The target was a phage antirepressor N-terminal domain-containing protein from Azospirillum: MKHELTTVEFHGATLIAVRGETPAETLVAMKPVVEGMGLDWEEQRRKLHRHPVLASALTFATVQMPGDDQRREWAFLPLTRVNFWLATVQPGRVTNPATKAKVIEYQTKCADVLFAHFFGKAAGVPVSLTQKLVLVREARLSGFSKAELQEMWIDLGLPATEGMKARVLRRQPDLFGSRPLGQA

The starting design was a 63-residue minibinder: SDKFAIVLLKLIYKVKNDKNYTKKEFEKDFEKELGDDFDEKDIDFALDIFNLQRGIDDKKEKQ

Folding the sequences together gives this model.
Amino acid sequence: MKHELTTVEFHGATLIAVRGETPAETLVAMKPVVEGMGLDWEEQRRKLHRHPVLASALTFATVQMPGDDQRREWAFLPLTRVNFWLATVQPGRVTNPATKAKVIEYQTKCADVLFAHFFGKAAGVPVSLTQKLVLVREARLSGFSKAELQEMWIDLGLPATEGMKARVLRRQPDLFGSRPLGQA
Amino acid sequence: SDKFAIVLLKLIYKVKNDKNYTKKEFEKDFEKELGDDFDEKDIDFALDIFNLQRGIDDKKEKQ
Repeated sequence: MKHELTTVEFHGATLIAVRGETPAETLVAMKPVVEGMGLDWEEQRRKLHRHPVLASALTFATVQMPGDDQRREWAFLPLTRVNFWLATVQPGRVTNPATKAKVIEYQTKCADVLFAHFFGKAAGVPVSLTQKLVLVREARLSGFSKAELQEMWIDLGLPATEGMKARVLRRQPDLFGSRPLGQA
Repeated sequence: SDKFAIVLLKLIYKVKNDKNYTKKEFEKDFEKELGDDFDEKDIDFALDIFNLQRGIDDKKEKQ
């Protein structure tokens, strides 16, 4: 079976891949990813074989990689499992400081995404416009301040005037405590 | 109700797009759109949302 190399963009990096059975099944070559992050390939290869979620999706294909004069067998993961693998990386094992920071940021966002996903599934209903308004109404009845309600409105993604957004932003000083002069 | 939510959203976009759109006009439009489904508690909530959008302080009084 002939595998044609392609590329895929993933968190600002260009990864070497092959097409799977469907367009949504992009298979990513894992060794270049692992070594590009400064991680140990043998350690990560063992994880790929031992971790049930990763091993179940692990695919092998014989391809000729850029810069290689021979066709060799390489380990591939579908892009959906690369996301999970990245969440399992220990940030302390990443030596490049910029790469380490990106890994930590990614894993923090993953925690937020997982919470949002399971909260919606556990509740059985996505938060609708009507449900968002109920939350704001209940907060108002519970004595939330005007400032708190404005922040909640914006956090829920409800339509807000530019003036309201600006007022909320002015209430949130930066890490250095800077605020515009002038009155509220 | 879904009708209340749709009307409120529609009129909030008008508040966003027309800086001269007044609170009295907003209230009248809201009552017109709801018709027989009008509820005074709903309009009180909607007027408070208008005030949040425009930064109006209701220190004076509750009506």

The site comprised helical target residues from L129 to R167 and a loop from L158 to T161. It combined hydrophobic side chains (L129, L133, V136, W153, P159) with basic ones (R137, R140, K146, R167), and the binder approached it mainly with helices 1 and 3. All structures and binding effects were calculated and await experimental testing. Each mutant was compared with the parent sequence, the best design up to that point.

## Mutant 1

F45W with G55D was predicted to impair binding greatly. In helix 3, F45 had rested against target V136, R137 and R140, while loop residue G55 had only grazed K146 and R167. Both side chains grew, but no reliable pose emerged to explain the loss.

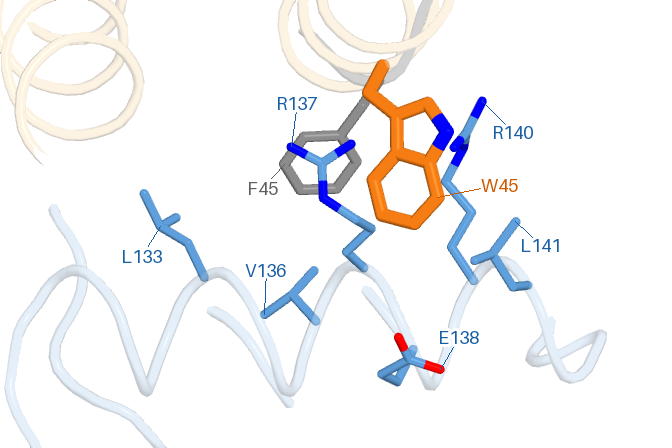
F45W overlaid on the parent's pose near target V136, R137 and R140, with the old side chain gray, the new orange and target residues blue. Here and below, any dashes link polar atoms that lie close in one sampled model; the text goes by what most predictions agree on, which may be fewer bonds.

## Mutant 2

F4Y, D42Q, I56V and D58F gave a poorer predicted binder, of uncertain pose. Neutralizing D42 in helix 3 removed the charge that had paired with target R137, a possible cause. The other positions had offered little beyond a backbone hydrogen bond from I56 to target K146.

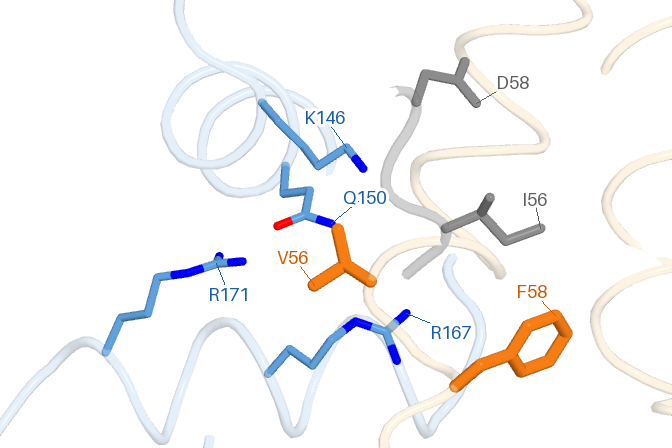
I56V and D58F overlaid on the parent's pose near target K146 and R167.

## Mutant 3

With L8M, F45L, Q53E and D58H, predicted affinity was far lower and the pose unresolved. L8 in helix 1 had contacted target L133, and Q53 in helix 3 had hydrogen-bonded to the P159 and T161 backbone. Glutamate cannot donate such bonds as glutamine does, although the smaller side chain at 45 might equally have been responsible.

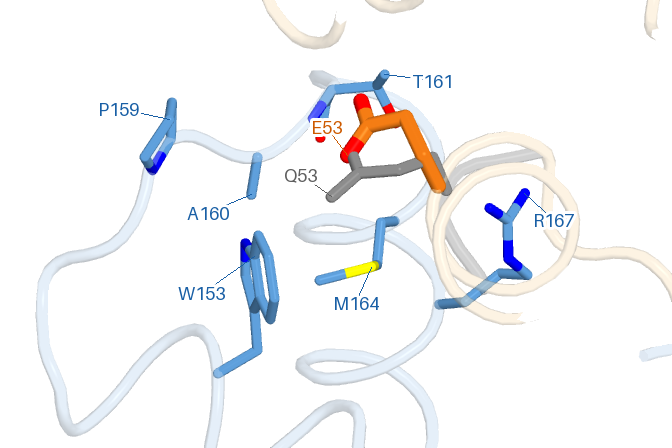
Q53E overlaid on the parent's pose near target P159, T161 and R167.

## Mutant 4

D42M, D44E, L52P and Q53N produced a large predicted loss, with no dependable pose. L52 had lain against target K146 and Q150, its backbone bonding to Q150 and R167. Proline could have distorted this end of helix 3, while the shorter N53 and uncharged M42 put further polar contacts at risk.

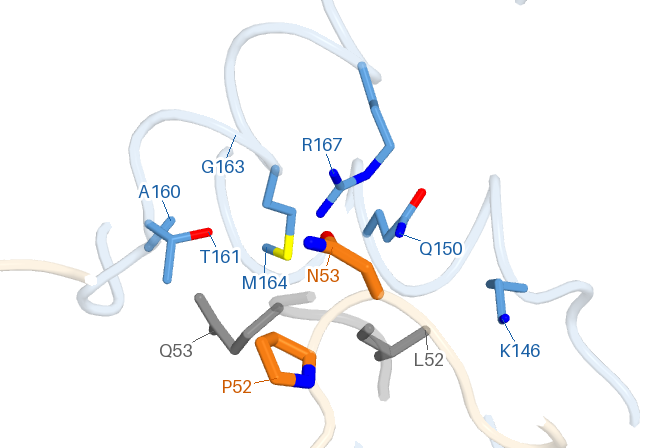
Q53N and L52P overlaid on the parent's pose near target K146, Q150 and T161.

## Mutant 5

The combination of L8I and K16P was expected to be a weaker binder. K16 had met target P159, A160 and T161, and L8 had met L133. Proline and β-branched isoleucine both suit helices less well than the residues they replaced, but the pose was too uncertain to show what changed.

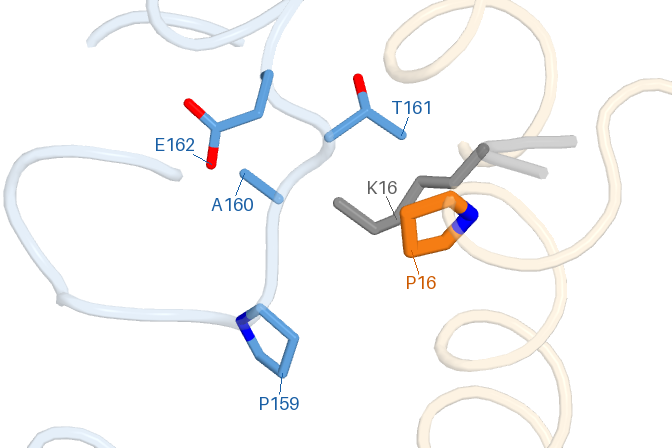
K16P near target P159, A160 and T161.

## Mutant 6

A5P, D42I, D48W and R54N made a much poorer predicted binder that could not be placed reliably. D42 and D48 had formed salt bridges with target R137 and R140, which hydrophobic replacements cannot do. Proline may also have disturbed helix 1 where A5 touched target L129.

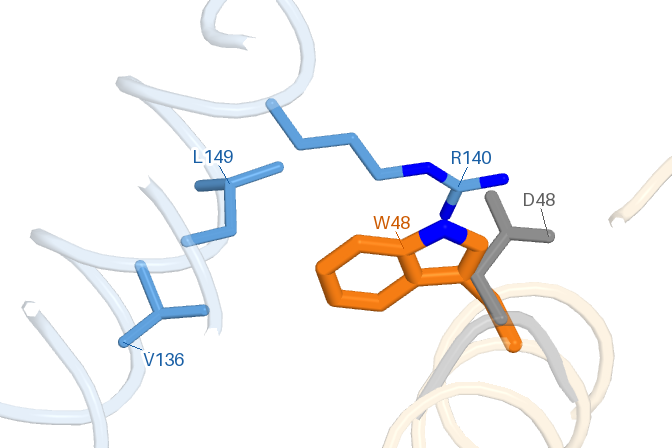
D48W near target V136, R140 and L149.

## Mutant 7

I12V, K41E, R54Y and G55D were predicted to improve binding, and this mutant became the parent sequence. Formerly marginal positions acquired salt bridges: E41 with target R137 and R140, and D55 with K146 and R167. V12 reached W153 as well as P159, while Y54 stayed peripheral and Q53 lost its bond to P159.

Exchanging two basic residues and adding two acids plausibly suited this positive surface, though no edit was isolated. G55D, also present in mutant 1, was evidently acceptable in this combination.

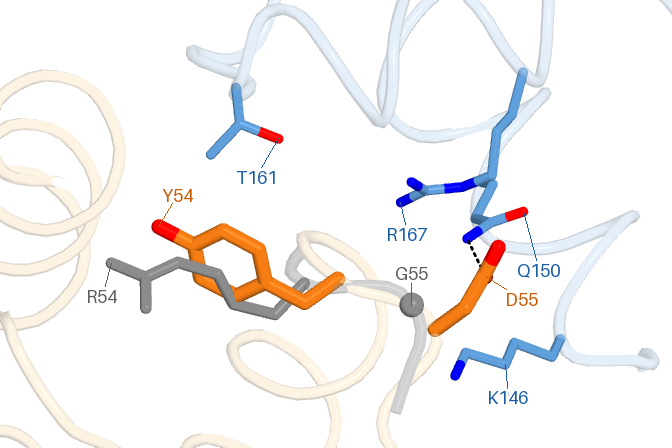
G55D and R54Y near target K146 and R167, with the old binder overlaid on the new pose.

## Mutant 8

Predicted affinity fell steeply with L8E, Y13I, F45L and I56D, and no credible pose was found. L8E put a charge where the binder had met hydrophobic target L133. Aromatic rings were also removed from Y13, against target P159, and F45, against V136 and the neighboring arginines.

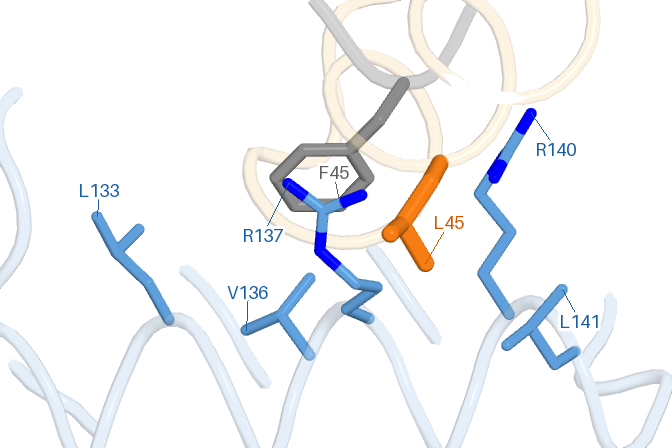
F45L overlaid on the parent's pose near target V136, R137 and R140.

## Mutant 9

D2F, A5V, F45L and D48S were predicted to impair binding severely, leaving the pose in doubt. Serine could not reproduce the salt bridge from D48 to target R140, and valine added bulk near L129. Every mutant containing F45L had fared badly, but always alongside other edits.

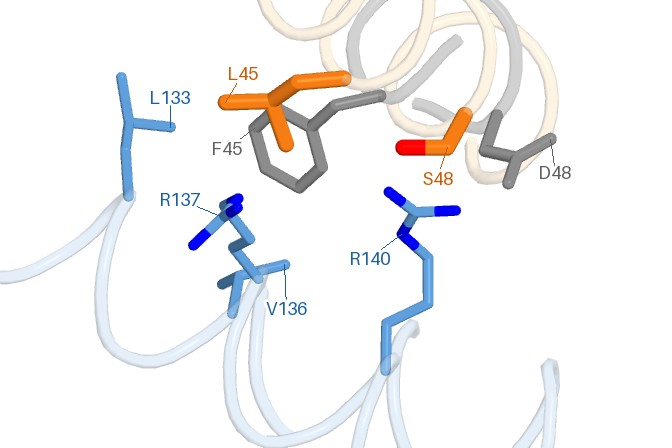
F45L and D48S near target V136, R137 and R140.

## Mutant 10

K16A alone brought a predicted gain and was carried forward. At the end of the helix 1 contact surface, lysine had paired with target E162 but also lain close to K165. Alanine gave up the salt bridge and kept the contact with A160. Relief of repulsion, or alanine's preference for helices, may have outweighed that cost.

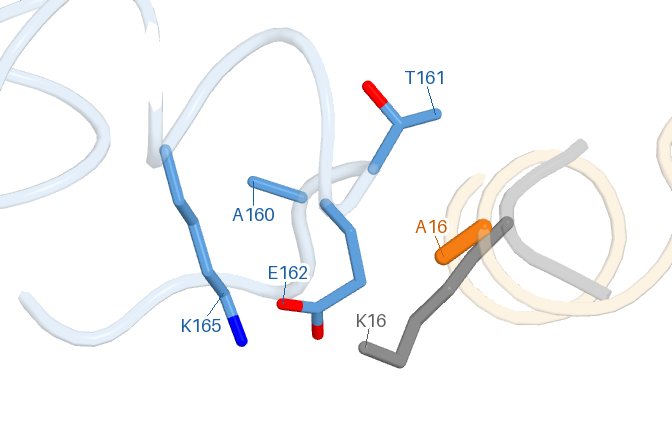
K16A near target A160, E162 and K165.

## Mutant 11

F4V with Y13E yielded a better predicted binder, the next parent sequence. Both lay in helix 1. V4 largely withdrew from target R137, E13 still rested on P159, and binder F45 gained contact with L133. These shifts did not clearly explain the gain, although a more negative binder might suit the basic site.

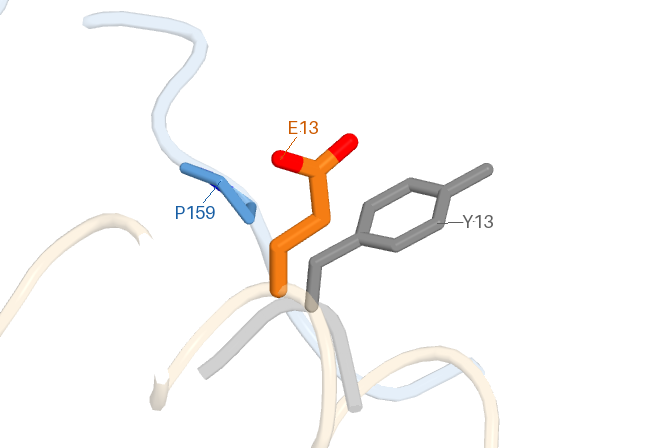
Y13E beside target P159.

## Mutant 12

L8K, L52Y, Q53M and D55H were expected to give a far weaker binder, and the pose was unreliable. L52 had fitted among target K146, L149, Q150 and M164, where tyrosine might be too bulky. The other edits placed a charge by L133, removed the amide bonding to T161 and withdrew the acid paired with R167.

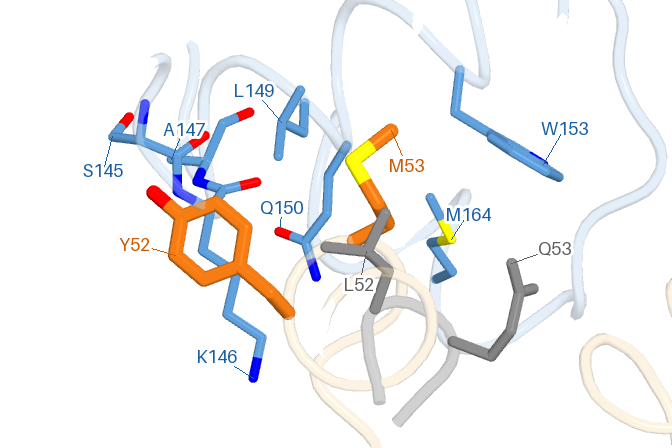
Q53M and L52Y overlaid on the parent's pose near target K146, Q150 and W153.

## Mutant 13

With D36N, F45W, D58E and K59L, predicted affinity was higher, and all were retained. W45 covered the same target residues as phenylalanine: L133, V136, R137 and R140. In helix 4, the longer E58 formed a new salt bridge with target R167, and L59 removed a positive charge near K146. N36 made no lasting contact. Credit could not be divided, but F45W, like G55D, had now succeeded in a different context from mutant 1.

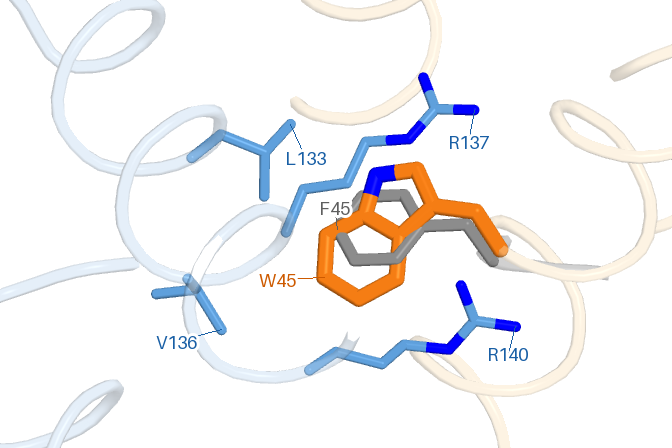
F45W near target L133, V136, R137 and R140.

## Mutant 14

A large predicted loss followed D44L, I49P, Q53M and L59M. P49 lost the contact isoleucine had made with target W153, and M53 packed more widely but no longer hydrogen-bonded to T161. Binder W45 left V136 and R140, and D42 parted from R137, suggesting that proline had disturbed helix 3 as a whole.

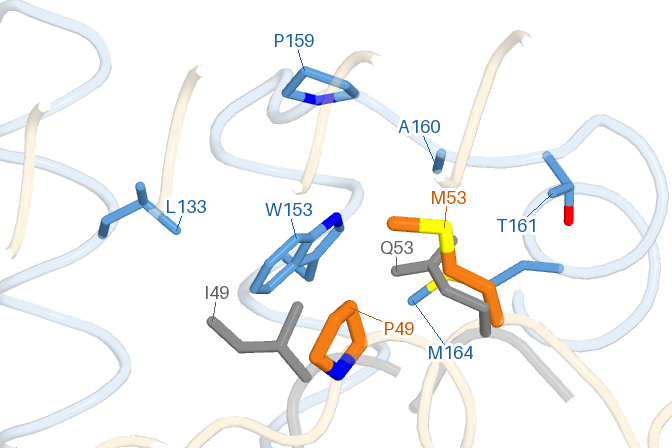
Q53M and I49P near target W153, T161 and M164.

## Mutant 15

The single edit W45E was predicted to impair binding. Glutamate formed a salt bridge with target R137 but lost tryptophan's contacts with L133 and V136. Even between arginines, hydrophobic coverage appeared to be worth more here than another charge pair.

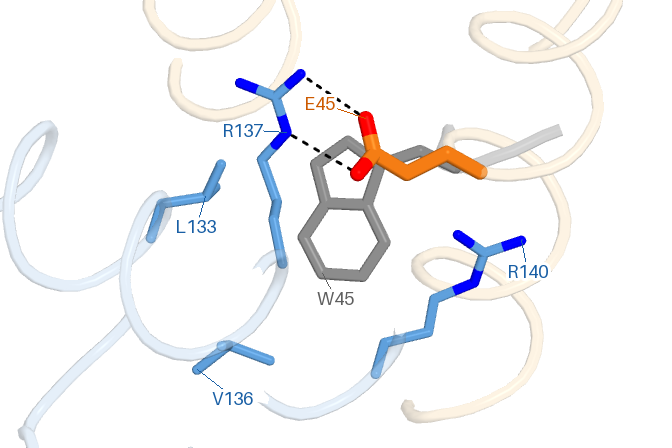
W45E near target L133, V136, R137 and R140.

## Mutant 16

L8F by itself gave a poorer predicted binder. Leucine had sat against target L133, whereas phenylalanine only skimmed L133 and R137, and binder W45 also lost contact with L133. The ring probably fitted badly in the space these side chains shared.

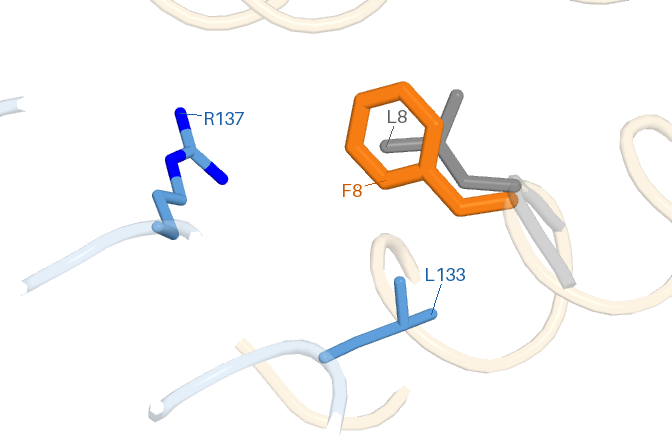
L8F near target L133 and R137, with the old binder overlaid on the new pose.

## The final design

The best design was mutant 13: SDKVAIVLLKLVEKVANDKNYTKKEFEKDFEKELGNDFDEEDIDWALDIFNLQYDIDELKEKQ

It carried F4V, I12V, Y13E, K16A, D36N, K41E, F45W, R54Y, G55D, D58E and K59L. Its interface was modelled with confidence, and its predicted affinity was far higher than at the start.

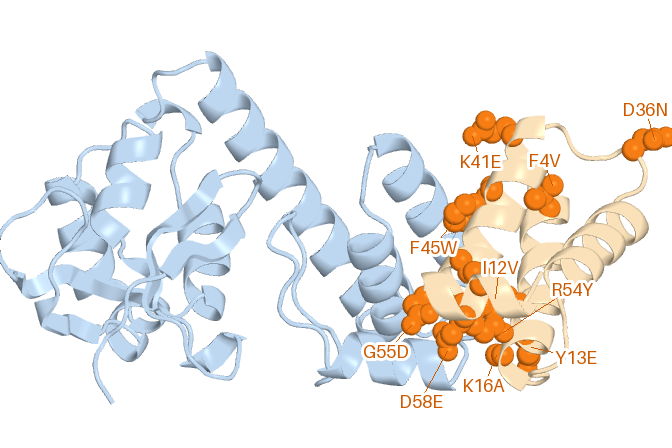
The final complex, with the target pale blue, the binder pale orange and side chains differing from the start as orange spheres.

The predictions favored a hydrophobic center: leucines at binder positions 8 and 9 against target L133, an aromatic residue at 45 spanning L133, V136 and the arginines, and aliphatic V12, I49 and L52 around W153. Binder Q53 supplied hydrogen bonds to T161, and alanine was preferred to lysine at 16. Around this center, the favored designs placed acids at 41, 42 and 48 facing target R137 and R140, and at 55 and 58 facing R167.

Single edits argued against glutamate at 45 and phenylalanine at 8. With less certainty, because they came in combinations, the predictions also disfavored prolines in the contacting helices, charges at 8, leucine at 45, replacement of L52 or Q53, and removal of the acids at 42 and 48.